# Mutating a minibinder against sigma-54

The target is RNA polymerase subunit sigma-54 from the Bacteroidota/Chlorobiota group, possibly a single domain of it.

Target sequence: MSRLRLLVFLLVSLLWLQEAPAQPAGRTLGVGGQVGAPAGVTFKLYRPGTSPLPGYRPDALSVLASWDLGDAFHLHAHLVRERPIPDSPLNYYLGPGAVLGIEGDGLGLGVGGLFGVNFFRERFEVFLELAPRLNLLPATRGHLDAGVGLRYYL

Starting binder: DDEVEEDIRTLITIAISVIVKNADDDDGDEDEDEETFKKVMVIIRRLAPPVIGEDIVNWLFDFFDDADN

Backbone model:
Amino acid sequence: MSRLRLLVFLLVSLLWLQEAPAQPAGRTLGVGGQVGAPAGVTFKLYRPGTSPLPGYRPDALSVLASWDLGDAFHLHAHLVRERPIPDSPLNYYLGPGAVLGIEGDGLGLGVGGLFGVNFFRERFEVFLELAPRLNLLPATRGHLDAGVGLRYYL
Amino acid sequence: DDEVEEDIRTLITIAISVIVKNADDDDGDEDEDEETFKKVMVIIRRLAPPVIGEDIVNWLFDFFDDADN
């Protein structure tokens, strides 16, 4: 029996933040889910604020809260730029980011990138993502994440 | 332009492959997984500079080059 219901309460708390203030013009926050390696809940915000990286001006912040059935929770965050694919209804995006893992008795930390392809239809986004990362703790190791999913833009 | 689209198709194919391997409970060959990771990094190193800038690419790949040592 999974304890995922407690994790869902944390994700619902994030929804409170989205509904409490009057949202600015241009509803640019997508909420959704992905399946793959890993599966989880995703957020994408098309309102890039000040970047912590000097000179870098991202188009969106992409967040993924993911877990496997075993015991690991990971929070992924990437600052991506998005471009149209020529002669196509698809776009692609990529950018750097980090992954923080929270496991029963330890922390994981990784840095990496995100590559994605998406398609918008009304408020829905269908996406496919590939995210290479370098896990820095406990030992340095490369890893590939990938998933497919949907986001709904509020 | 044609190179960008070909790189995008390759990354899509790799993403689907990773997802399918995970769904099949295939634990994969470690050598094959490392080879796939390196292939992805080569493609991203080629694709990314016009999109996110050379400084960000260099910063990111400094981590990856240091880790391989």
């Amino acid at each position: 029996m999974s304890r995922l219901r407690l994790l869902v309460f944390l994700l619902v708390s994030l929804l409170w933040l989205q509904e409490a203030p009057a949202q600015p013009a241009g509803r640019t926050l997508g909420v959704g889910g992905q399946v793959g390696a890993p599966a989880g809940v995703t957020f994408k915000l098309y309102r890039p604020g000040t970047s912590p990286l000097p000179g870098y001006r991202p188009d969106a912040l992409s967040v993924l809260a993911s877990w496997d059935l075993g015991d690991a929770f990971h929070l992924h965050a990437h600052l991506v730029r998005e471009r149209p694919i020529p002669d196509s209804p698809l776009n692609y995006y990529l950018g750097p980011g980090a992954v923080l893992g929270i496991e029963g008795d330890g922390l994981g930390l990784g840095v990496g990138g995100l590559f994605g392809v998406n398609f918008f239809r009304e408020r829905f986004e269908v996406f496919l993502e590939l995210a290479p990362r370098l896990n820095l703790l406990p030992a340095t190791r490369g890893h590939l994440d990938a998933g497919v999913g949907l986001r709904y833009y509020l | 332009d044609d190179e960008v689209e070909e790189d995008i198709r390759t990354l899509i194919t790799i993403a689907i492959s990773v997802i399918v391997k995970n769904a099949d409970d295939d634990d994969g060959d470690e050598d094959e997984d490392e080879e796939t990771f390196k292939k992805v990094m080569v493609i991203i190193r080629r694709l990314a500079p016009p999109v996110i800038g050379e400084d960000i690419v260099n910063w990111l790949f400094d981590f990856f080059d240091d880790a391989d040592n």

Every structure and binding effect described here is a computed prediction, not a measurement.

## V4->Y, I56->L, A67->T

What happens when helices 1 and 3 change together?

Prediction: Binding is essentially unchanged, so the start remains the running best.

The larger Y4 reaches the target's P86, while L56 keeps target Y56 and P96 but loses L53, and T67 only grazes target L134. Gains and losses may cancel.

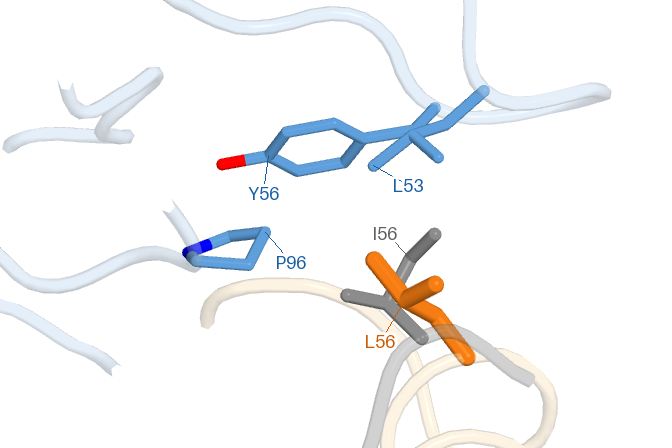
I56->L beside target L53, Y56 and P96, with the old side chain gray, the new orange and target residues blue. These views use one predicted model apiece and draw its polar contacts as dashes; the description keeps to bonds found in a majority of the models.

## I8->L, F37->V, V51->T

How do these fare against the running best?

Prediction: Binding is reduced.

L8 keeps its partners, but the smaller V37 loses target R133. T51 gives up valine's backbone hydrogen bond to target R81 and its packing against R81, R83, Y92 and L94. Threonine may be too polar for this site.

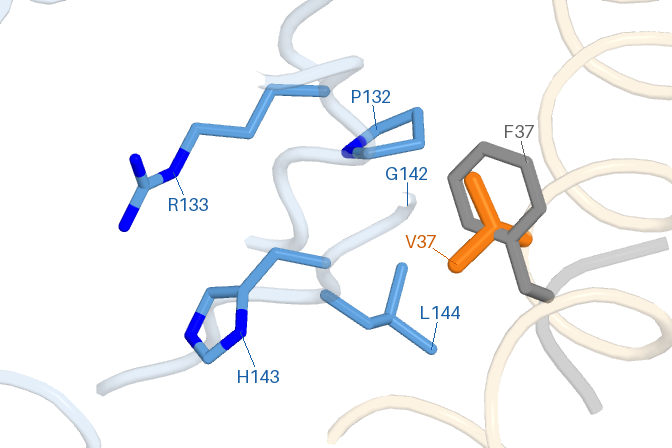
F37->V with target P132, R133 and L144.

## P50->V, V51->E, I52->L, I56->L

Does reworking the end of helix 2 and nearby helix 3 matter?

Prediction: These mutations reduce binding.

The backbone hydrogen bonds from binder positions 50 and 51 to target R83 and R81 disappear, and L52 leaves target L94. E51 forms a salt bridge with R81, apparently too little compensation.

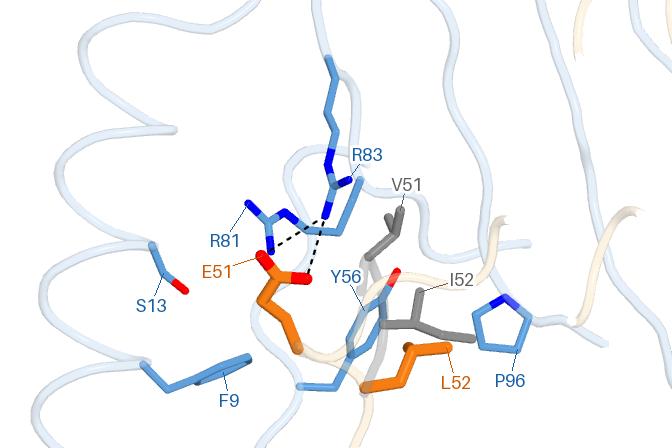
V51->E and I52->L near target Y56, R81 and R83, with the old binder overlaid on the new pose.

## E5->P, I19->A, A48->V

What follows from these changes in helices 1 and 2?

Prediction: Binding is greatly reduced.

I19 lies against target G36, A146 and G147, whose tiny residues leave room for a large side chain. Alanine reaches only A146. Proline may also disturb helix 1, so the cause is not isolated.

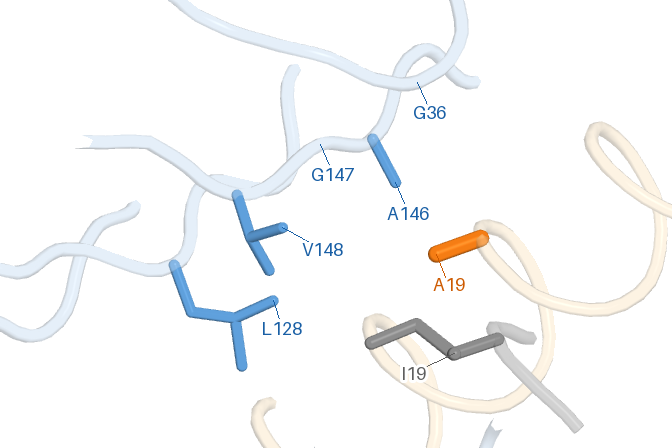
I19->A with target G36, A146 and G147.

## E5->R, A15->K, I19->M, A67->S

What about longer side chains on helix 1 and serine on helix 3?

Prediction: Binding is sharply reduced.

No reliable pose emerges, so the new contacts are unknown. In the running best, A15 sits against target L128 and L130, where a long, charged lysine plausibly fits poorly.

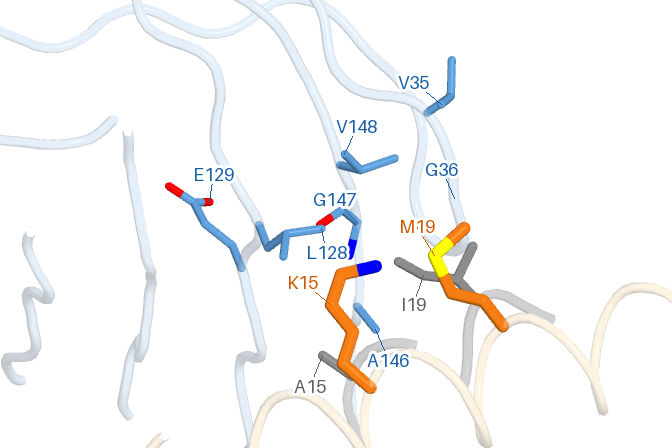
A15->K and I19->M near target G36, L128 and A146.

## A15->V, A48->Q, I52->V, I56->V

How does a design with these valines and a glutamine compare?

Prediction: It shows greatly reduced binding.

V15 adds target A146 and Q48 reaches target L94. However, V52 retains only target Y56, and V56 loses steady contact. Shortening both isoleucines may loosen this end, though crowding at 15 is also possible.

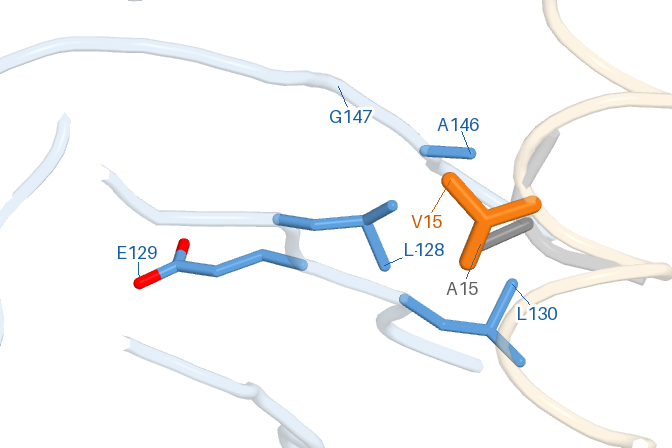
A15->V with target L128, L130 and A146.

## D1->M, F37->Q, V40->Y, I44->M

What comes of altering the N-terminus and the face of helix 2?

Prediction: Reduced binding results.

F37 spans target P132, R133 and G142 through L144, whereas polar Q37 holds none steadily. Y40 loses target L144, and M44 shifts from target P132 to L94. Lost hydrophobic coverage is a likely cause.

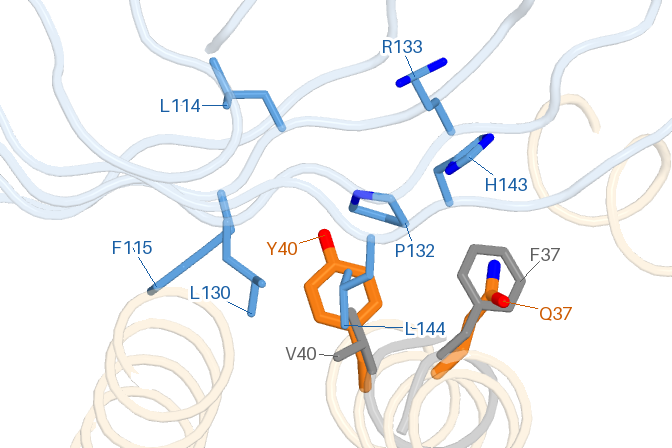
F37->Q and V40->Y near target L130, P132 and L144.

## E5->Y, L11->I, F37->H, M41->R

Are histidine and arginine interchangeable with the old helix 2 residues in this combination?

Prediction: Binding is reduced.

I11 keeps its partners and Y5 reaches target I85, but H37 and R41 both let go of target P132. That nonpolar ring probably prefers hydrophobic neighbours.

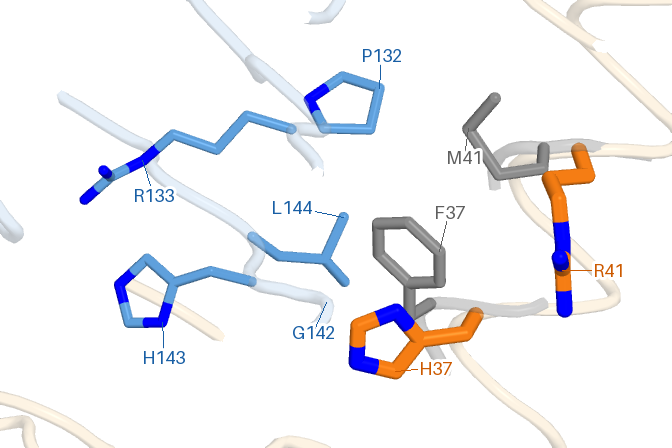
F37->H and M41->R with target P132, H143 and L144.

## I12->V, V51->E, F63->S

What does a mutation in each helix do?

Prediction: Together they reduce binding.

V12 loses target V117, and S63 loses target V111. E51 again pairs with target R81 but abandons Y92 and L94, suggesting that charge pairing cannot replace valine's fit.

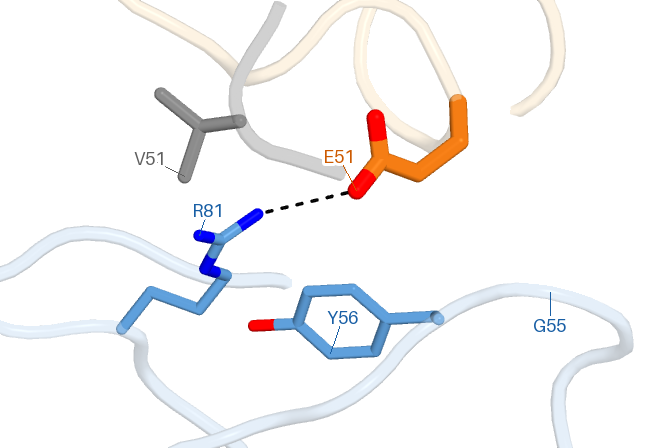
V51->E near target G55, Y56 and R81, with the old binder overlaid on the new pose.

## L11->M, A15->S, N22->D, A48->E

How does a more polar binder fare?

Prediction: Its binding is reduced.

M11 and D22 keep their partners, while S15 loses target L130. E48 forms a salt bridge with target R81, but binder V51 loses its hydrogen bond and packing there, perhaps an unfavourable exchange.

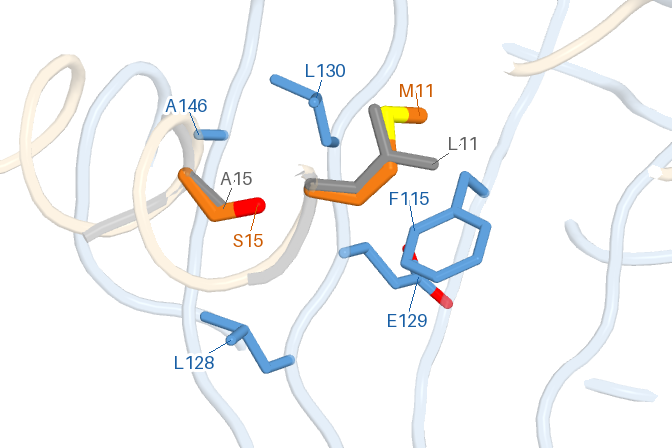
A15->S and L11->M with target F115, L128 and L130.

## E5->T, I12->V, I19->A, A48->L

What if helix 1 side chains shrink while position 48 grows?

Prediction: There is a large reduction in binding.

A19 again loses target G36 and G147, this time without a proline in the helix, which strengthens the case for bulk at 19. L48 reaches target L94, but binder L47 and I52 lose it.

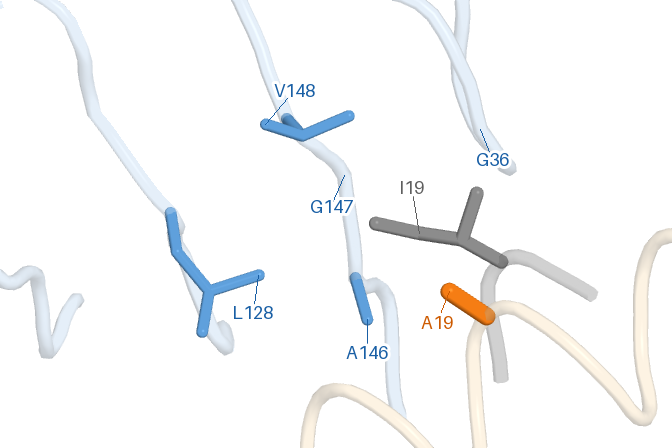
I19->A beside target G36, A146 and G147.

## I8->R, I12->V, I44->L

What is the effect of replacing these isoleucines?

Prediction: Binding is about the same, and the start stays the running best.

R8 still contacts target I85, Y92 and F115, presumably through its long nonpolar stem. L44 keeps target P132. V12 loses target V117, which seems tolerable.

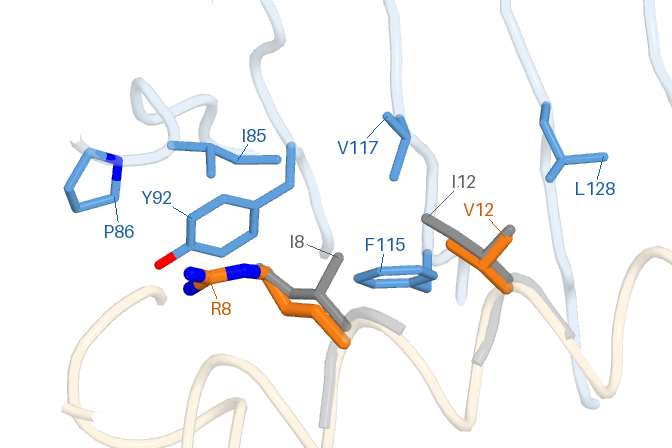
I8->R and I12->V with target Y92, F115, V117 and L128.

## N22->M, L47->D, I52->L

How does this exchange of polar and nonpolar residues play out?

Prediction: Binding is practically unchanged, and the mutations are not kept.

D47 loses target L94 and F115, while L52 preserves isoleucine's contacts. M22 adds target G36 to A37, possibly offsetting the loss.

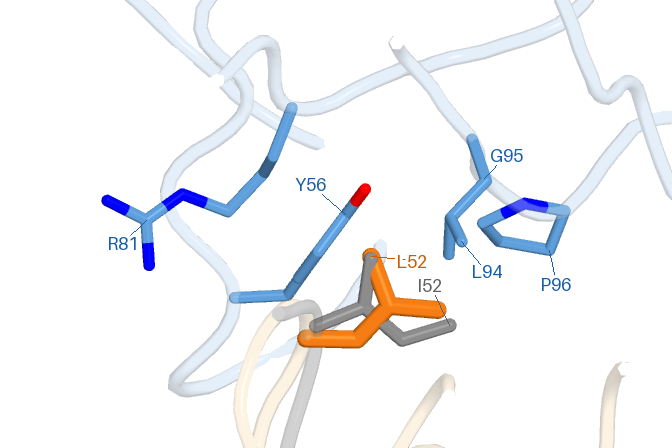
I52->L with target Y56, R81 and L94.

## V51->T, L60->Y, F63->H

What do more polar residues in helices 2 and 3 bring?

Prediction: They bring reduced binding.

None contacts the target steadily. Position 51 loses its site around target R81, and helix 3 positions 60 and 63 leave target G112 and V111. Binder I52 also slips from R81 and L94, suggesting broader loosening.

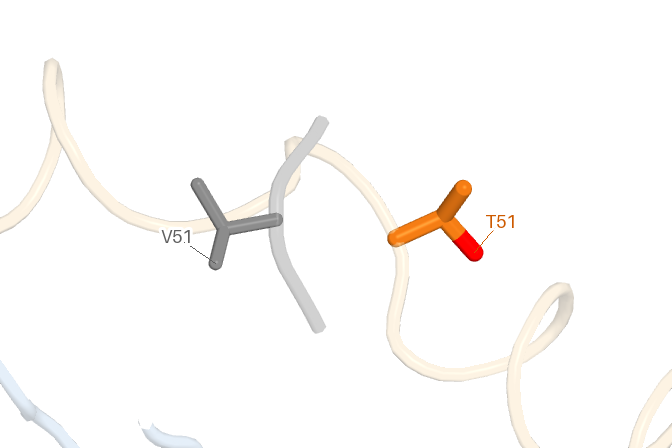
V51->T, with the old binder overlaid on the new pose and no target residue close enough to draw.

## K38->D, I44->L, A67->L

What happens with a charge reversal and these leucines?

Prediction: Binding is improved, and this design becomes the running best.

Where A67 touched target L134, the longer L67 reaches L136 and makes a backbone hydrogen bond to T140. L44 keeps target P132, and D38 has no steady contact. Elsewhere, binder E30 gains a salt bridge with target R141. L67 is a plausible contributor, but is not tested alone.

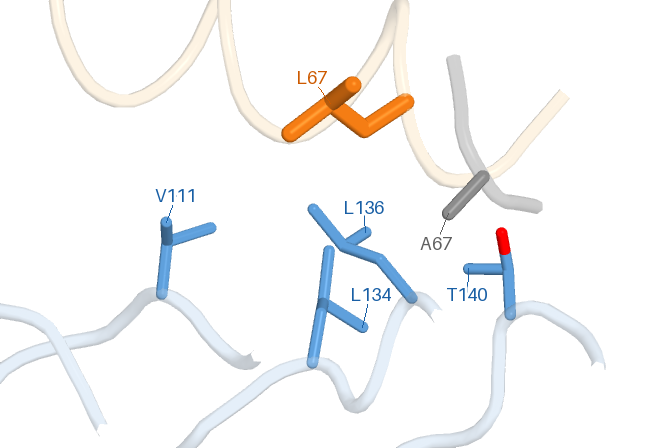
A67->L with target L134, L136 and T140.

## M41->H, L47->I, A48->G, L67->K

How do these compare with the new running best?

Prediction: Binding is reduced.

K67 returns to target L134, giving up L136 and T140. H41 loses target P132, I47 retains only target F115, and G48 merely brushes target L94. Hydrophobic packing thins in several places, any of which could matter.

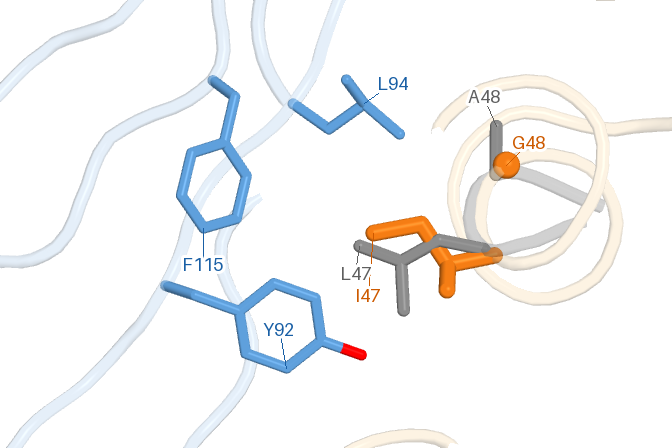
L47->I and A48->G with target Y92, L94 and F115.

## R9->K, I12->V, I52->M

Do these conservative mutations make a difference?

Prediction: Binding is roughly unchanged, so the running best stands.

Position 9 stays off the interface, and V12 again loses target V117. Flexible M52 keeps target Y56 and L94 and trades R81 for G95 and P96, suggesting that several long hydrophobic residues fit here.

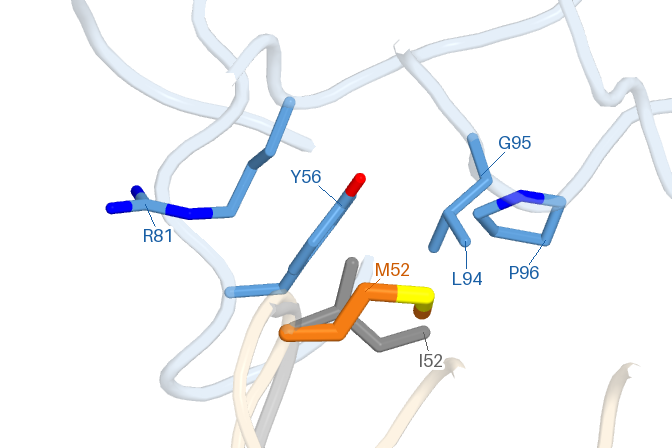
I52->M with target Y56, R81, L94 and P96.

## V18->L, F37->M, V51->Y, I52->E

What results from changes spread along helices 1 and 2?

Prediction: Binding is heavily reduced.

L18 keeps its partners, but M37 loses target R133 and L134. Bulky Y51 and charged E52 both leave target R81 and L94, so the compact hydrophobic fit there appears to be disrupted.

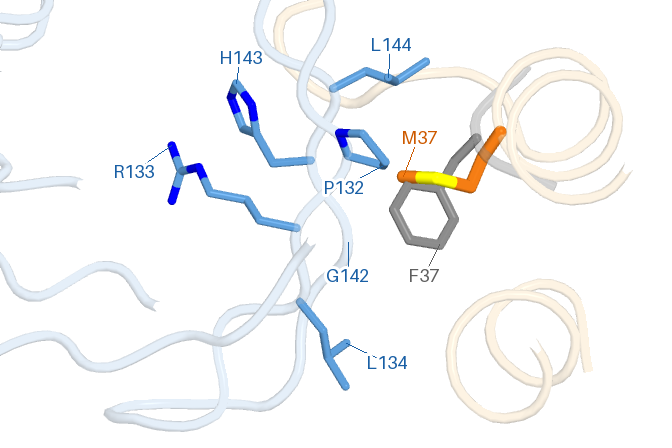
F37->M with target P132, R133, L134 and L144.

## V20->A, D25->G, D33->R, I56->L

What about changing a loop along with every helix?

Prediction: Binding is improved, making this design the running best.

Binder positions 20, 25 and 33 have no steady contact before or after, and L56 touches target Y56 just as isoleucine did. The contacts do not explain the gain.

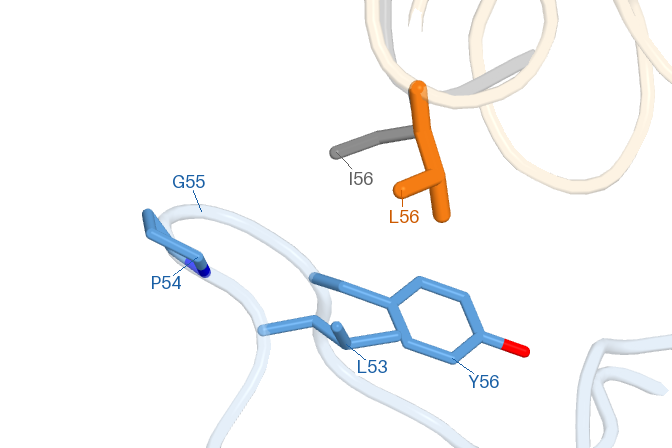
I56->L near target L53 and Y56.

## The resulting binder

The best design overall carries V20->A, D25->G, D33->R, K38->D, I44->L, I56->L and A67->L, and its predicted binding is greatly improved over the start.

Final sequence: DDEVEEDIRTLITIAISVIAKNADGDDGDEDEREETFDKVMVILRRLAPPVIGEDLVNWLFDFFDDLDN

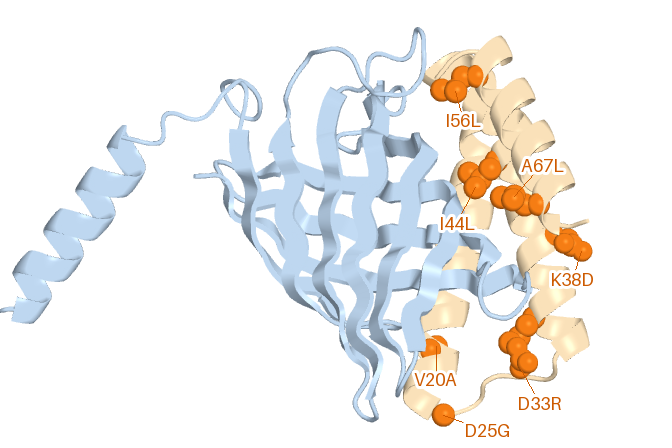
The final complex, with the target pale blue, the binder pale orange and mutated side chains as orange spheres.

## What the target wants

The predictions favor broad hydrophobic coverage of the target's strands, though every mutation is judged in combination with others.

On binder helix 1, they favor small, nonpolar A15 against target L128 and L130, and bulky I19 over target G36, A146 and G147. Positions 8 and 12 appear more tolerant.

On helix 2, they favor F37, V40 and M41 around target P132. Compact V51 packs against target Y92 and L94 while its backbone hydrogen-bonds to R81, and position 52 suits isoleucine, leucine or methionine. On helix 3, leucine at 67 reaches target L136 and T140.

The predictions argue against shrinking binder I19, replacing A15 or F37, putting polar residues at 41 or 51, and trading the fit of V51 for a salt bridge with target R81.